The starting design is a nanobody (VHH) that sits against a largely helical face of its target, a sulfurtransferase from Gammaproteobacteria. All structures here are predicted, and each verdict on binding is scored from those models, not measured.

Target sequence: MNEQQASTAFDRDGFLNEPADWNETLAASIAQRDGINDLTPAHWKVLLSLREHYQRHHSPPLFRHICYVFEFERHCIEHLFPSQREPWRIAGLPNPGEETKTYM

Starting nanobody, numbered sequentially along the chain: QVQLQESGGGLVQSGGSLRLSCAASRNDYIILSTGWYRQAPGNQRELVASIDISGNTDYVDSVKGRFTISRDIAENTVYLQMNSLNPEDTAVYYCKGTVRYGGSSYDYWGKGTQVTVSS

Here is the predicted structure of the unmutated complex.
Amino acid sequence: MNEQQASTAFDRDGFLNEPADWNETLAASIAQRDGINDLTPAHWKVLLSLREHYQRHHSPPLFRHICYVFEFERHCIEHLFPSQREPWRIAGLPNPGEETKTYM
Amino acid sequence: QVQLQESGGGLVQSGGSLRLSCAASRNDYIILSTGWYRQAPGNQRELVASIDISGNTDYVDSVKGRFTISRDIAENTVYLQMNSLNPEDTAVYYCKGTVRYGGSSYDYWGKGTQVTVSS
């Protein structure tokens, strides 16, 4: 992907403009920009869960609930990612906007 | 190497139900997407149901309303619930999965599980 395509593919906050373009390779590329060089199975479980939840509900889940479902510790997101924003961006989900950012 | 393992096949009477499972053989692999296929003797293998990386499902017309594909991300397993089975559903059922290991994704087929529906 050339420099211009990379700029068009993402918005100013680093979110993918077109969620249908998302794939596992793109997820890995976004993760590297966010400082995560290796997406482990635990990372993927979180990412897949986020996309599945969003497809059904069009809203972010409670991250504590995701950790519980996978029998991870309750702060598992902060162990796997720098913050709660990275997994949403890496999962290629739409920019949550100002309203959703209040709850993130 | 990675192997996908189907289970849950068997002999069932018409109108009965079976649940097939597809799981990866190792914990360091993650199943990203799956299709269930079936092949009766003398026929080509045909797609029956699929679940993509986002969890979107699709079905062929002949099984809509009777079969349900689902996944358990935590257990790294995909299921095919088959209800209201009839003899036309008799086939070997295969899962085909896109599996992530390390920095790469691969497509694997399971070995298949026999489903036989008696009249």

The binder's CDR1 residues Ile30 and Leu32 and its CDR3 residue Arg100 gather around the target's Trp44, while Ser105 hydrogen-bonds to the target's Glu24. In CDR2, Ile53 lies against the target's Trp22 and Leu48, and Ser54 and Asn56 hydrogen-bond to its Arg51 and Gln55. Framework Arg71 forms a salt bridge with the target's Glu52. Each mutant is made from, and compared with, the best design so far, called the template.

What does I30W + S105Y do to the starting design? Predicted affinity is far lower. Ile30 had nestled against the target's Trp44, Lys45 and Leu48, and Ser105 had bonded to Glu24. Either aromatic replacement may be too bulky, but the mutant cannot be placed reliably, so its contacts offer no explanation.

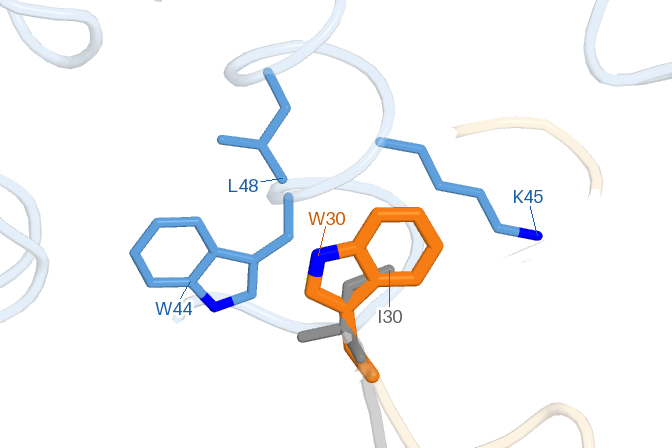
I30W beside target Trp44, Lys45 and Leu48, with the old side chain gray, the new one orange and target residues blue. Only one of the repeated predictions is pictured each time, with dashes for its possible hydrogen bonds; the text follows the consensus of the predictions, so the two can differ.

How does Y29V + R100A, in CDR1 and CDR3, compare? It is predicted to bind better and becomes the template. Tyr29 had no stable contact, whereas valine grazes the target's Pro41 and Lys45. Ala100 keeps arginine's contact with Trp44 but leaves Glu24. The binder's Ile53 now reaches Asn23 and Trp44, and Ser54 bonds to the Trp22 backbone, although the Arg71 salt bridge goes. Smaller side chains may allow closer seating, but neither mutation can be credited alone.

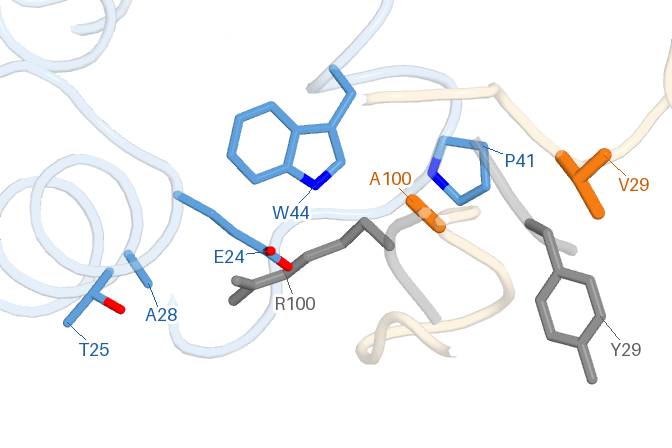
R100A and Y29V near target Glu24, Pro41 and Trp44.

What follows from V29Y + I53L? Predicted affinity decreases. The restored tyrosine again finds no lasting partner. Leu53 keeps the target's Trp22 and Asn23 but misses Glu24 and Trp44, suggesting that isoleucine's branching suits this spot better.

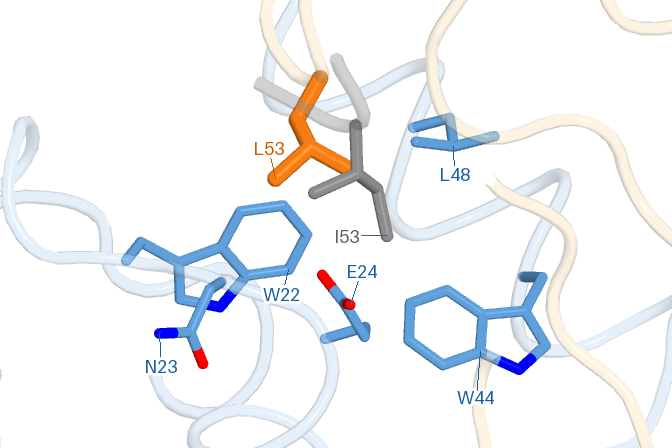
I53L among target Trp22, Asn23, Glu24 and Trp44.

Where does L32I + I53T stand? It is inferior by the score. Ile32 adds the target's Leu48 to leucine's contacts with Glu24 and Trp44, but the shorter, polar Thr53 retains only Trp22. The binder's Ser54 also loses its hydrogen bonds, so the CDR2 losses may outweigh the added packing.

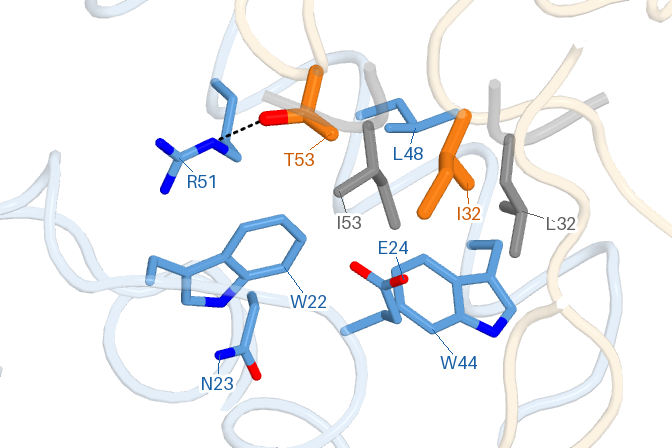
I53T and L32I with target Trp22, Glu24, Trp44 and Leu48.

What about D28Y + L32V, both in CDR1? This is a large predicted loss. Residue 28 only skims the target's Pro41, before and after. Valine, shorter than leucine, gives up Glu24 and merely brushes Trp44 and Leu48. The binder shifts position, perhaps for want of that hydrophobic support.

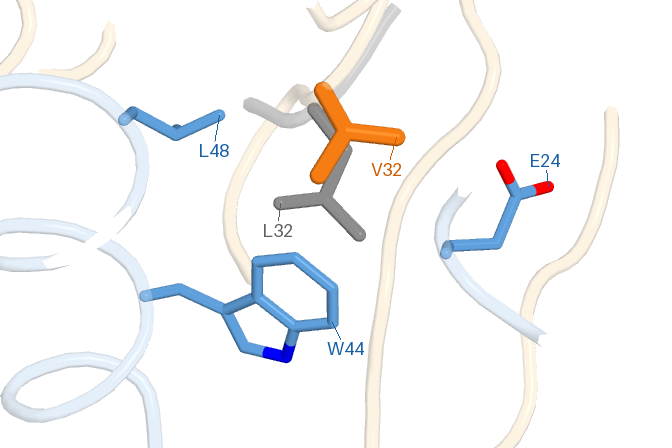
L32V near target Glu24, Trp44 and Leu48.

How does I53L + T98Y fare? It is predicted to bind much worse. In CDR3, Thr98 hardly reached the target's Glu24, and tyrosine now hydrogen-bonds to it. However, the binder's Ser105 loses its own bond there, and both residue 53 and Ala100 come off Trp44. The large ring may gain its contact at its neighbors' expense.

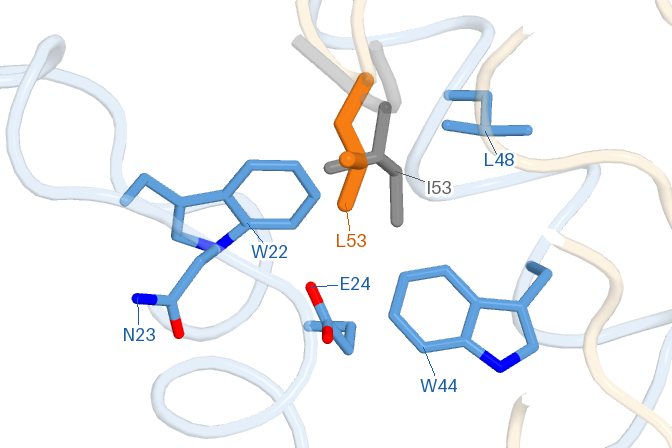
I53L alongside target Trp22, Asn23, Glu24 and Trp44.

What is the effect of S54E + Y101R? Predicted affinity is much lower. Glu54 trades serine's hydrogen bonds with the target's Trp22 and Gln55 for a salt bridge with Arg51, while CDR3 residue 101 loses its faint touch on Pro41. The binder's Ile53 leaves Asn23 and Trp44, so the longer side chain at 54 may prop CDR2 away.

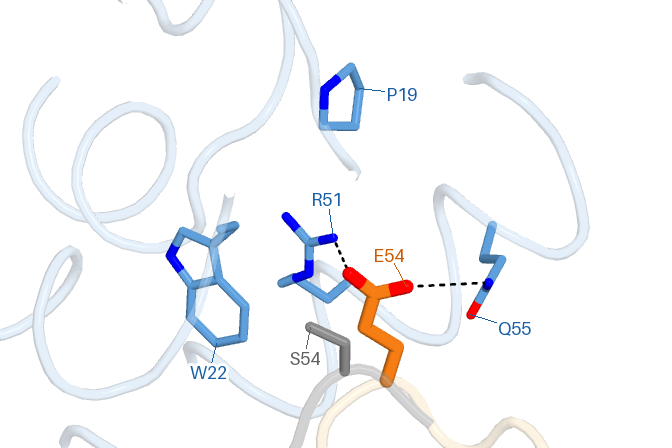
S54E with target Trp22, Arg51 and Gln55.

How does S54G + T98H compare? Predicted affinity increases, and this mutant becomes the template. Gly54 gives up serine's bond to the target's Trp22 but keeps the backbone bond to Gln55. His98 turns threonine's marginal contact with Glu24 into a hydrogen bond. Histidine may reach the carboxylate with less crowding than tyrosine, though the two mutations are not tested apart.

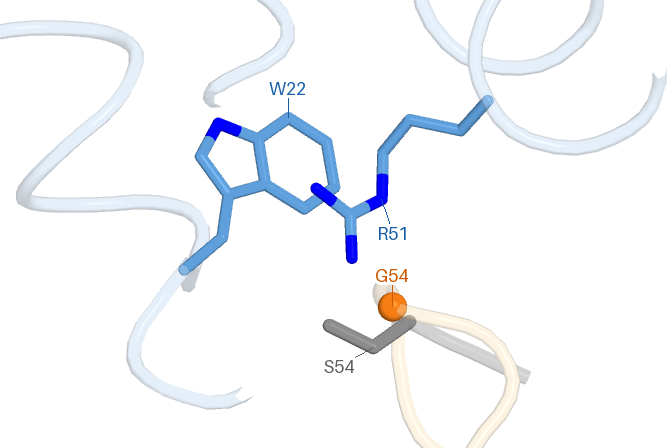
S54G near target Trp22 and Arg51.

What happens with G54W + G103F? The mutant is far inferior by the score. Gly54 had bonded to the target's Gln55, and Gly103 in CDR3 had skirted Asp38 and Leu39. No trustworthy binding position emerges, so a clash from the added bulk is only a guess.

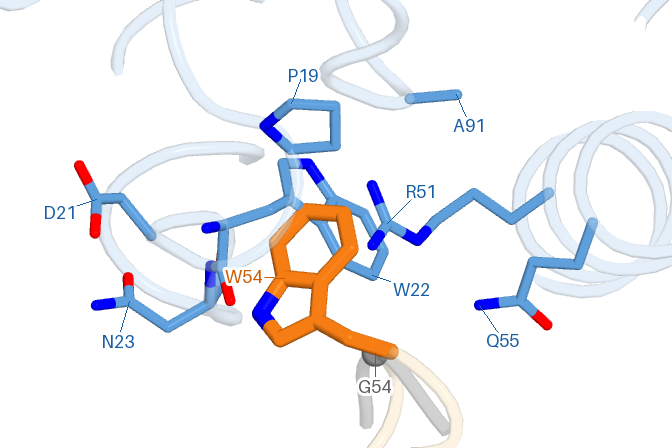
G54W laid onto the earlier design's pose, among target Trp22, Asn23, Arg51 and Gln55.

And with I53Y + G103F? This mutant is predicted to bind worse. Phe103 spreads over the target's Ala28, Gln32 and Asn37 as well as Asp38 and Leu39. Tyr53 keeps Trp22 and Asn23 and hydrogen-bonds to Glu24, but abandons Trp44. The binder's Asn27 and Gly54 lose their backbone bonds to Lys45 and Gln55, so a wider footprint apparently does not ensure a better fit.

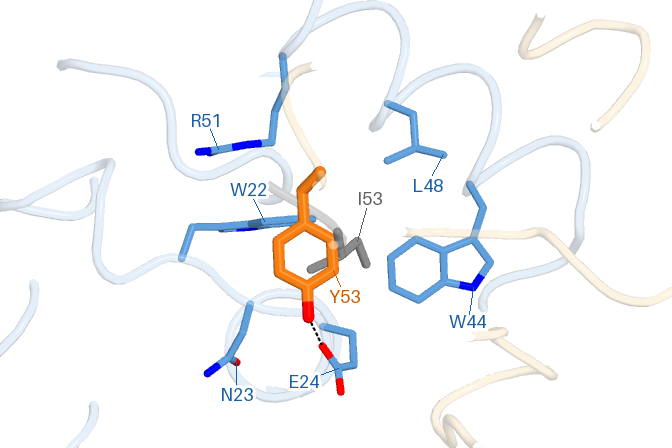
I53Y beside target Trp22, Asn23, Glu24 and Trp44.

What does I53T + A100Y bring? It brings a predicted loss. Tyr100 adds the target's Glu24 to alanine's contact with Trp44, while Thr53 again holds only Trp22. The missing hydrophobic reach at 53 is a plausible cause, but the tyrosine may contribute.

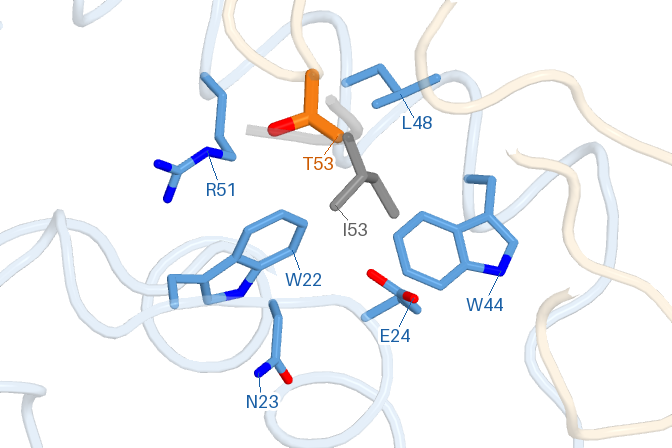
I53T with target Trp22, Asn23, Glu24 and Trp44.

Where does L32F + Y101L land? Predicted affinity decreases sharply. Phe32 stays against the target's Trp44 but leaves Glu24, and Leu101 lacks tyrosine's light contact with Pro41. The binder's Ala100 and Ser105 lose Trp44 and Glu24 respectively, as though the ring at 32 displaces CDR3.

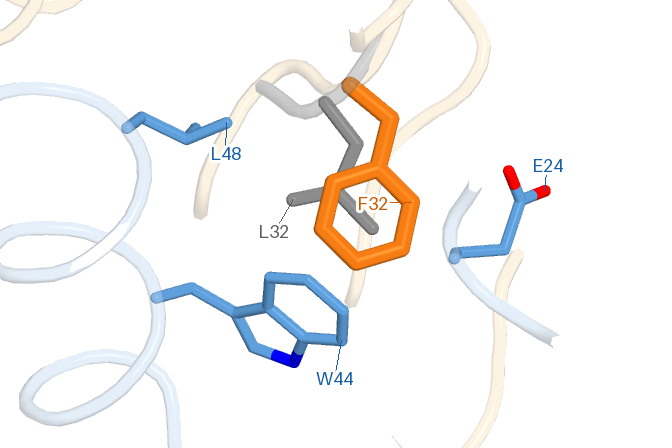
L32F next to target Glu24, Trp44 and Leu48.

How does V29Y + S105E turn out? It is predicted to bind far worse. Tyr29 retains only valine's faint contact with the target's Lys45. Glu105 replaces a hydrogen bond to Glu24 with a nearby negative charge. Repulsion probably explains why the binder's His98 and Leu32 also part from Glu24.

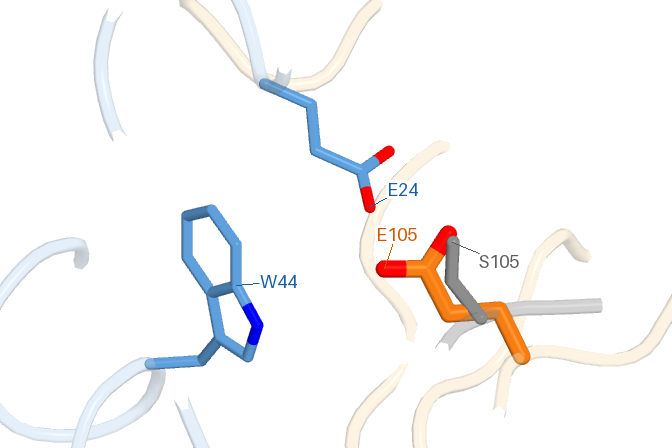
S105E near target Glu24 and Trp44.

What comes of V29Q + G54D? Predicted affinity is lower. Gln29 still grazes the target's Pro41 but not Lys45. Asp54 lies against Gln55 and forms a salt bridge with Arg51, while the binder's Ile53 slips from Asn23 and Glu24. As with glutamate, the charge pair seems to come at the cost of neighboring packing.

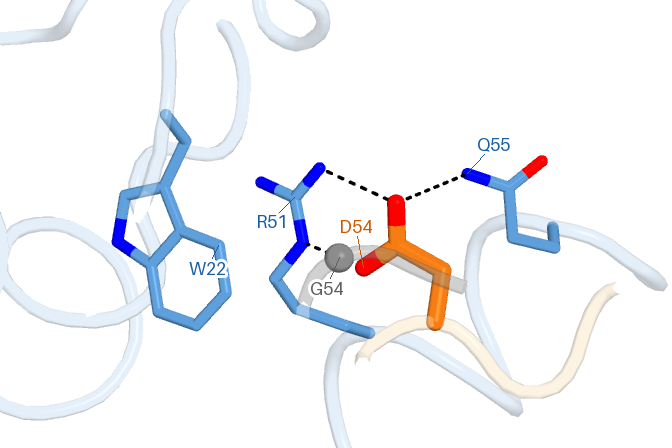
G54D with target Trp22, Arg51 and Gln55.

What is the verdict on L32F + H98I? It is markedly inferior by the score. Phe32 keeps both of leucine's partners this time, but nonpolar Ile98 cannot replace histidine's hydrogen bond to the target's Glu24. The binder's Ala100 and Ser105 lose their holds, as in the earlier Phe32 mutant, again suggesting crowding.

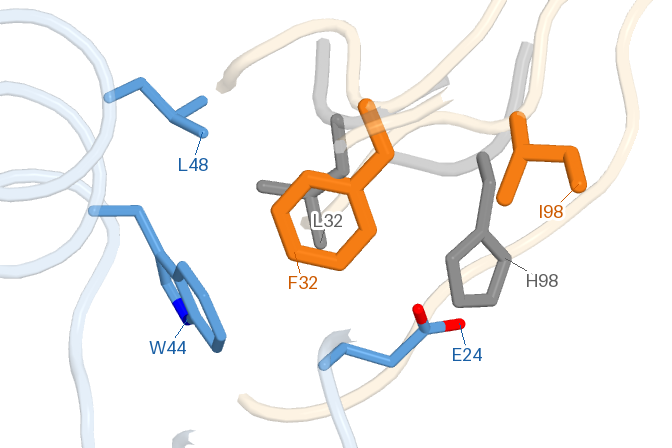
L32F and H98I near target Glu24, Trp44 and Leu48.

How does L32T + N56Y perform? The predicted loss is large. Thr32 hydrogen-bonds to the target's Glu24 but no longer covers Trp44, and the binder's Ile53 leaves that ring too. In CDR2, Asn56 had only brushed Ala20, whereas tyrosine leans on Gln55. These new contacts seem a poor exchange for burying the tryptophan.

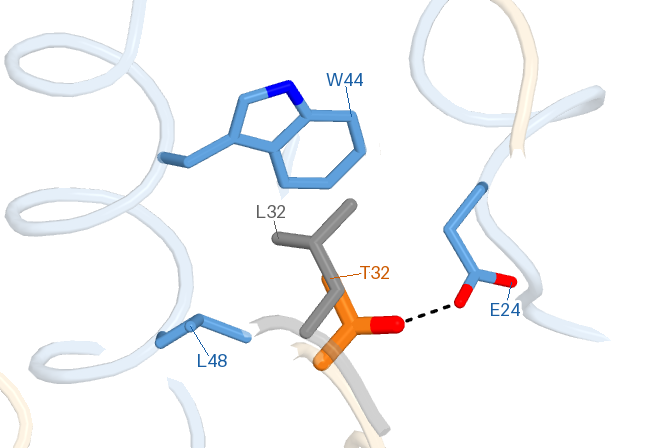
L32T beside target Glu24, Trp44 and Leu48.

What results from L32I + S105T? Predicted affinity decreases. Ile32 keeps the target's Trp44 and swaps Glu24 for Leu48, while Thr105 preserves serine's hydrogen bond to Glu24 and rests against that residue. These modest changes do not clearly explain the outcome.

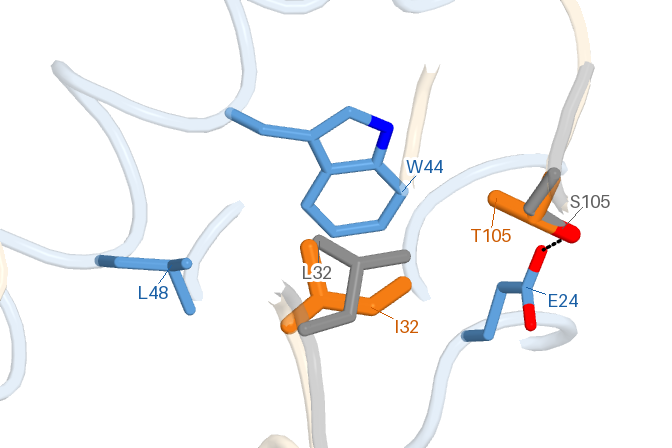
L32I and S105T with target Glu24, Trp44 and Leu48.

The best design overall carries Y29V + S54G + T98H + R100A. It is predicted to bind far better than the starting design, although confidence in its modelled interface is only moderate.

Final sequence: QVQLQESGGGLVQSGGSLRLSCAASRNDVIILSTGWYRQAPGNQRELVASIDIGGNTDYVDSVKGRFTISRDIAENTVYLQMNSLNPEDTAVYYCKGHVAYGGSSYDYWGKGTQVTVSS

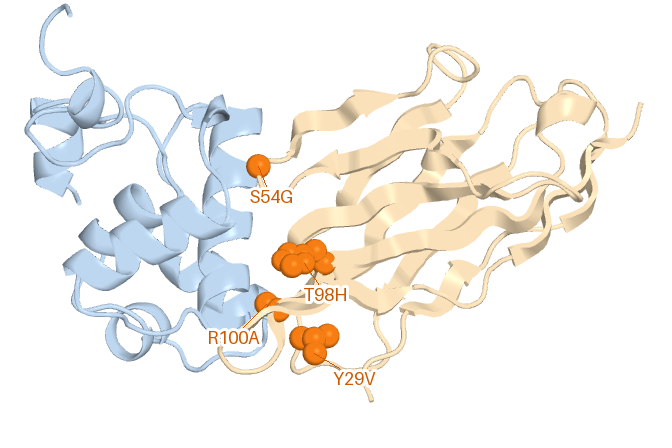
The whole final complex, with the target pale blue, the binder pale orange and side chains that differ from the start as orange spheres.

The predictions favor a binder that surrounds the target's Trp44 with aliphatic side chains and offers hydrogen-bond donors to Glu24. Binder Ile30, Leu32, Ile53 and Ala100 provide the packing, with Ile53 also reaching Trp22 and Asn23, while His98 and Ser105 provide the hydrogen bonds. Around these, Asn27 and Gly54 make backbone bonds to the target's Lys45 and Gln55, and framework Ile73 rests against Leu48. Shape appears to matter, since every mutant that replaces Leu32 or Ile53 is inferior by the score, even with an isomer.

The models lean toward small residues at binder positions 29, 54 and 100. They argue against aromatic bulk at 30, 32 and 53, a negative charge at 105, and an acid at 54, despite its salt bridge with the target's Arg51. Because all mutations come in pairs, these preferences remain inferences, but new contacts generally bring no predicted gain when they loosen the hold on Trp44 and Glu24.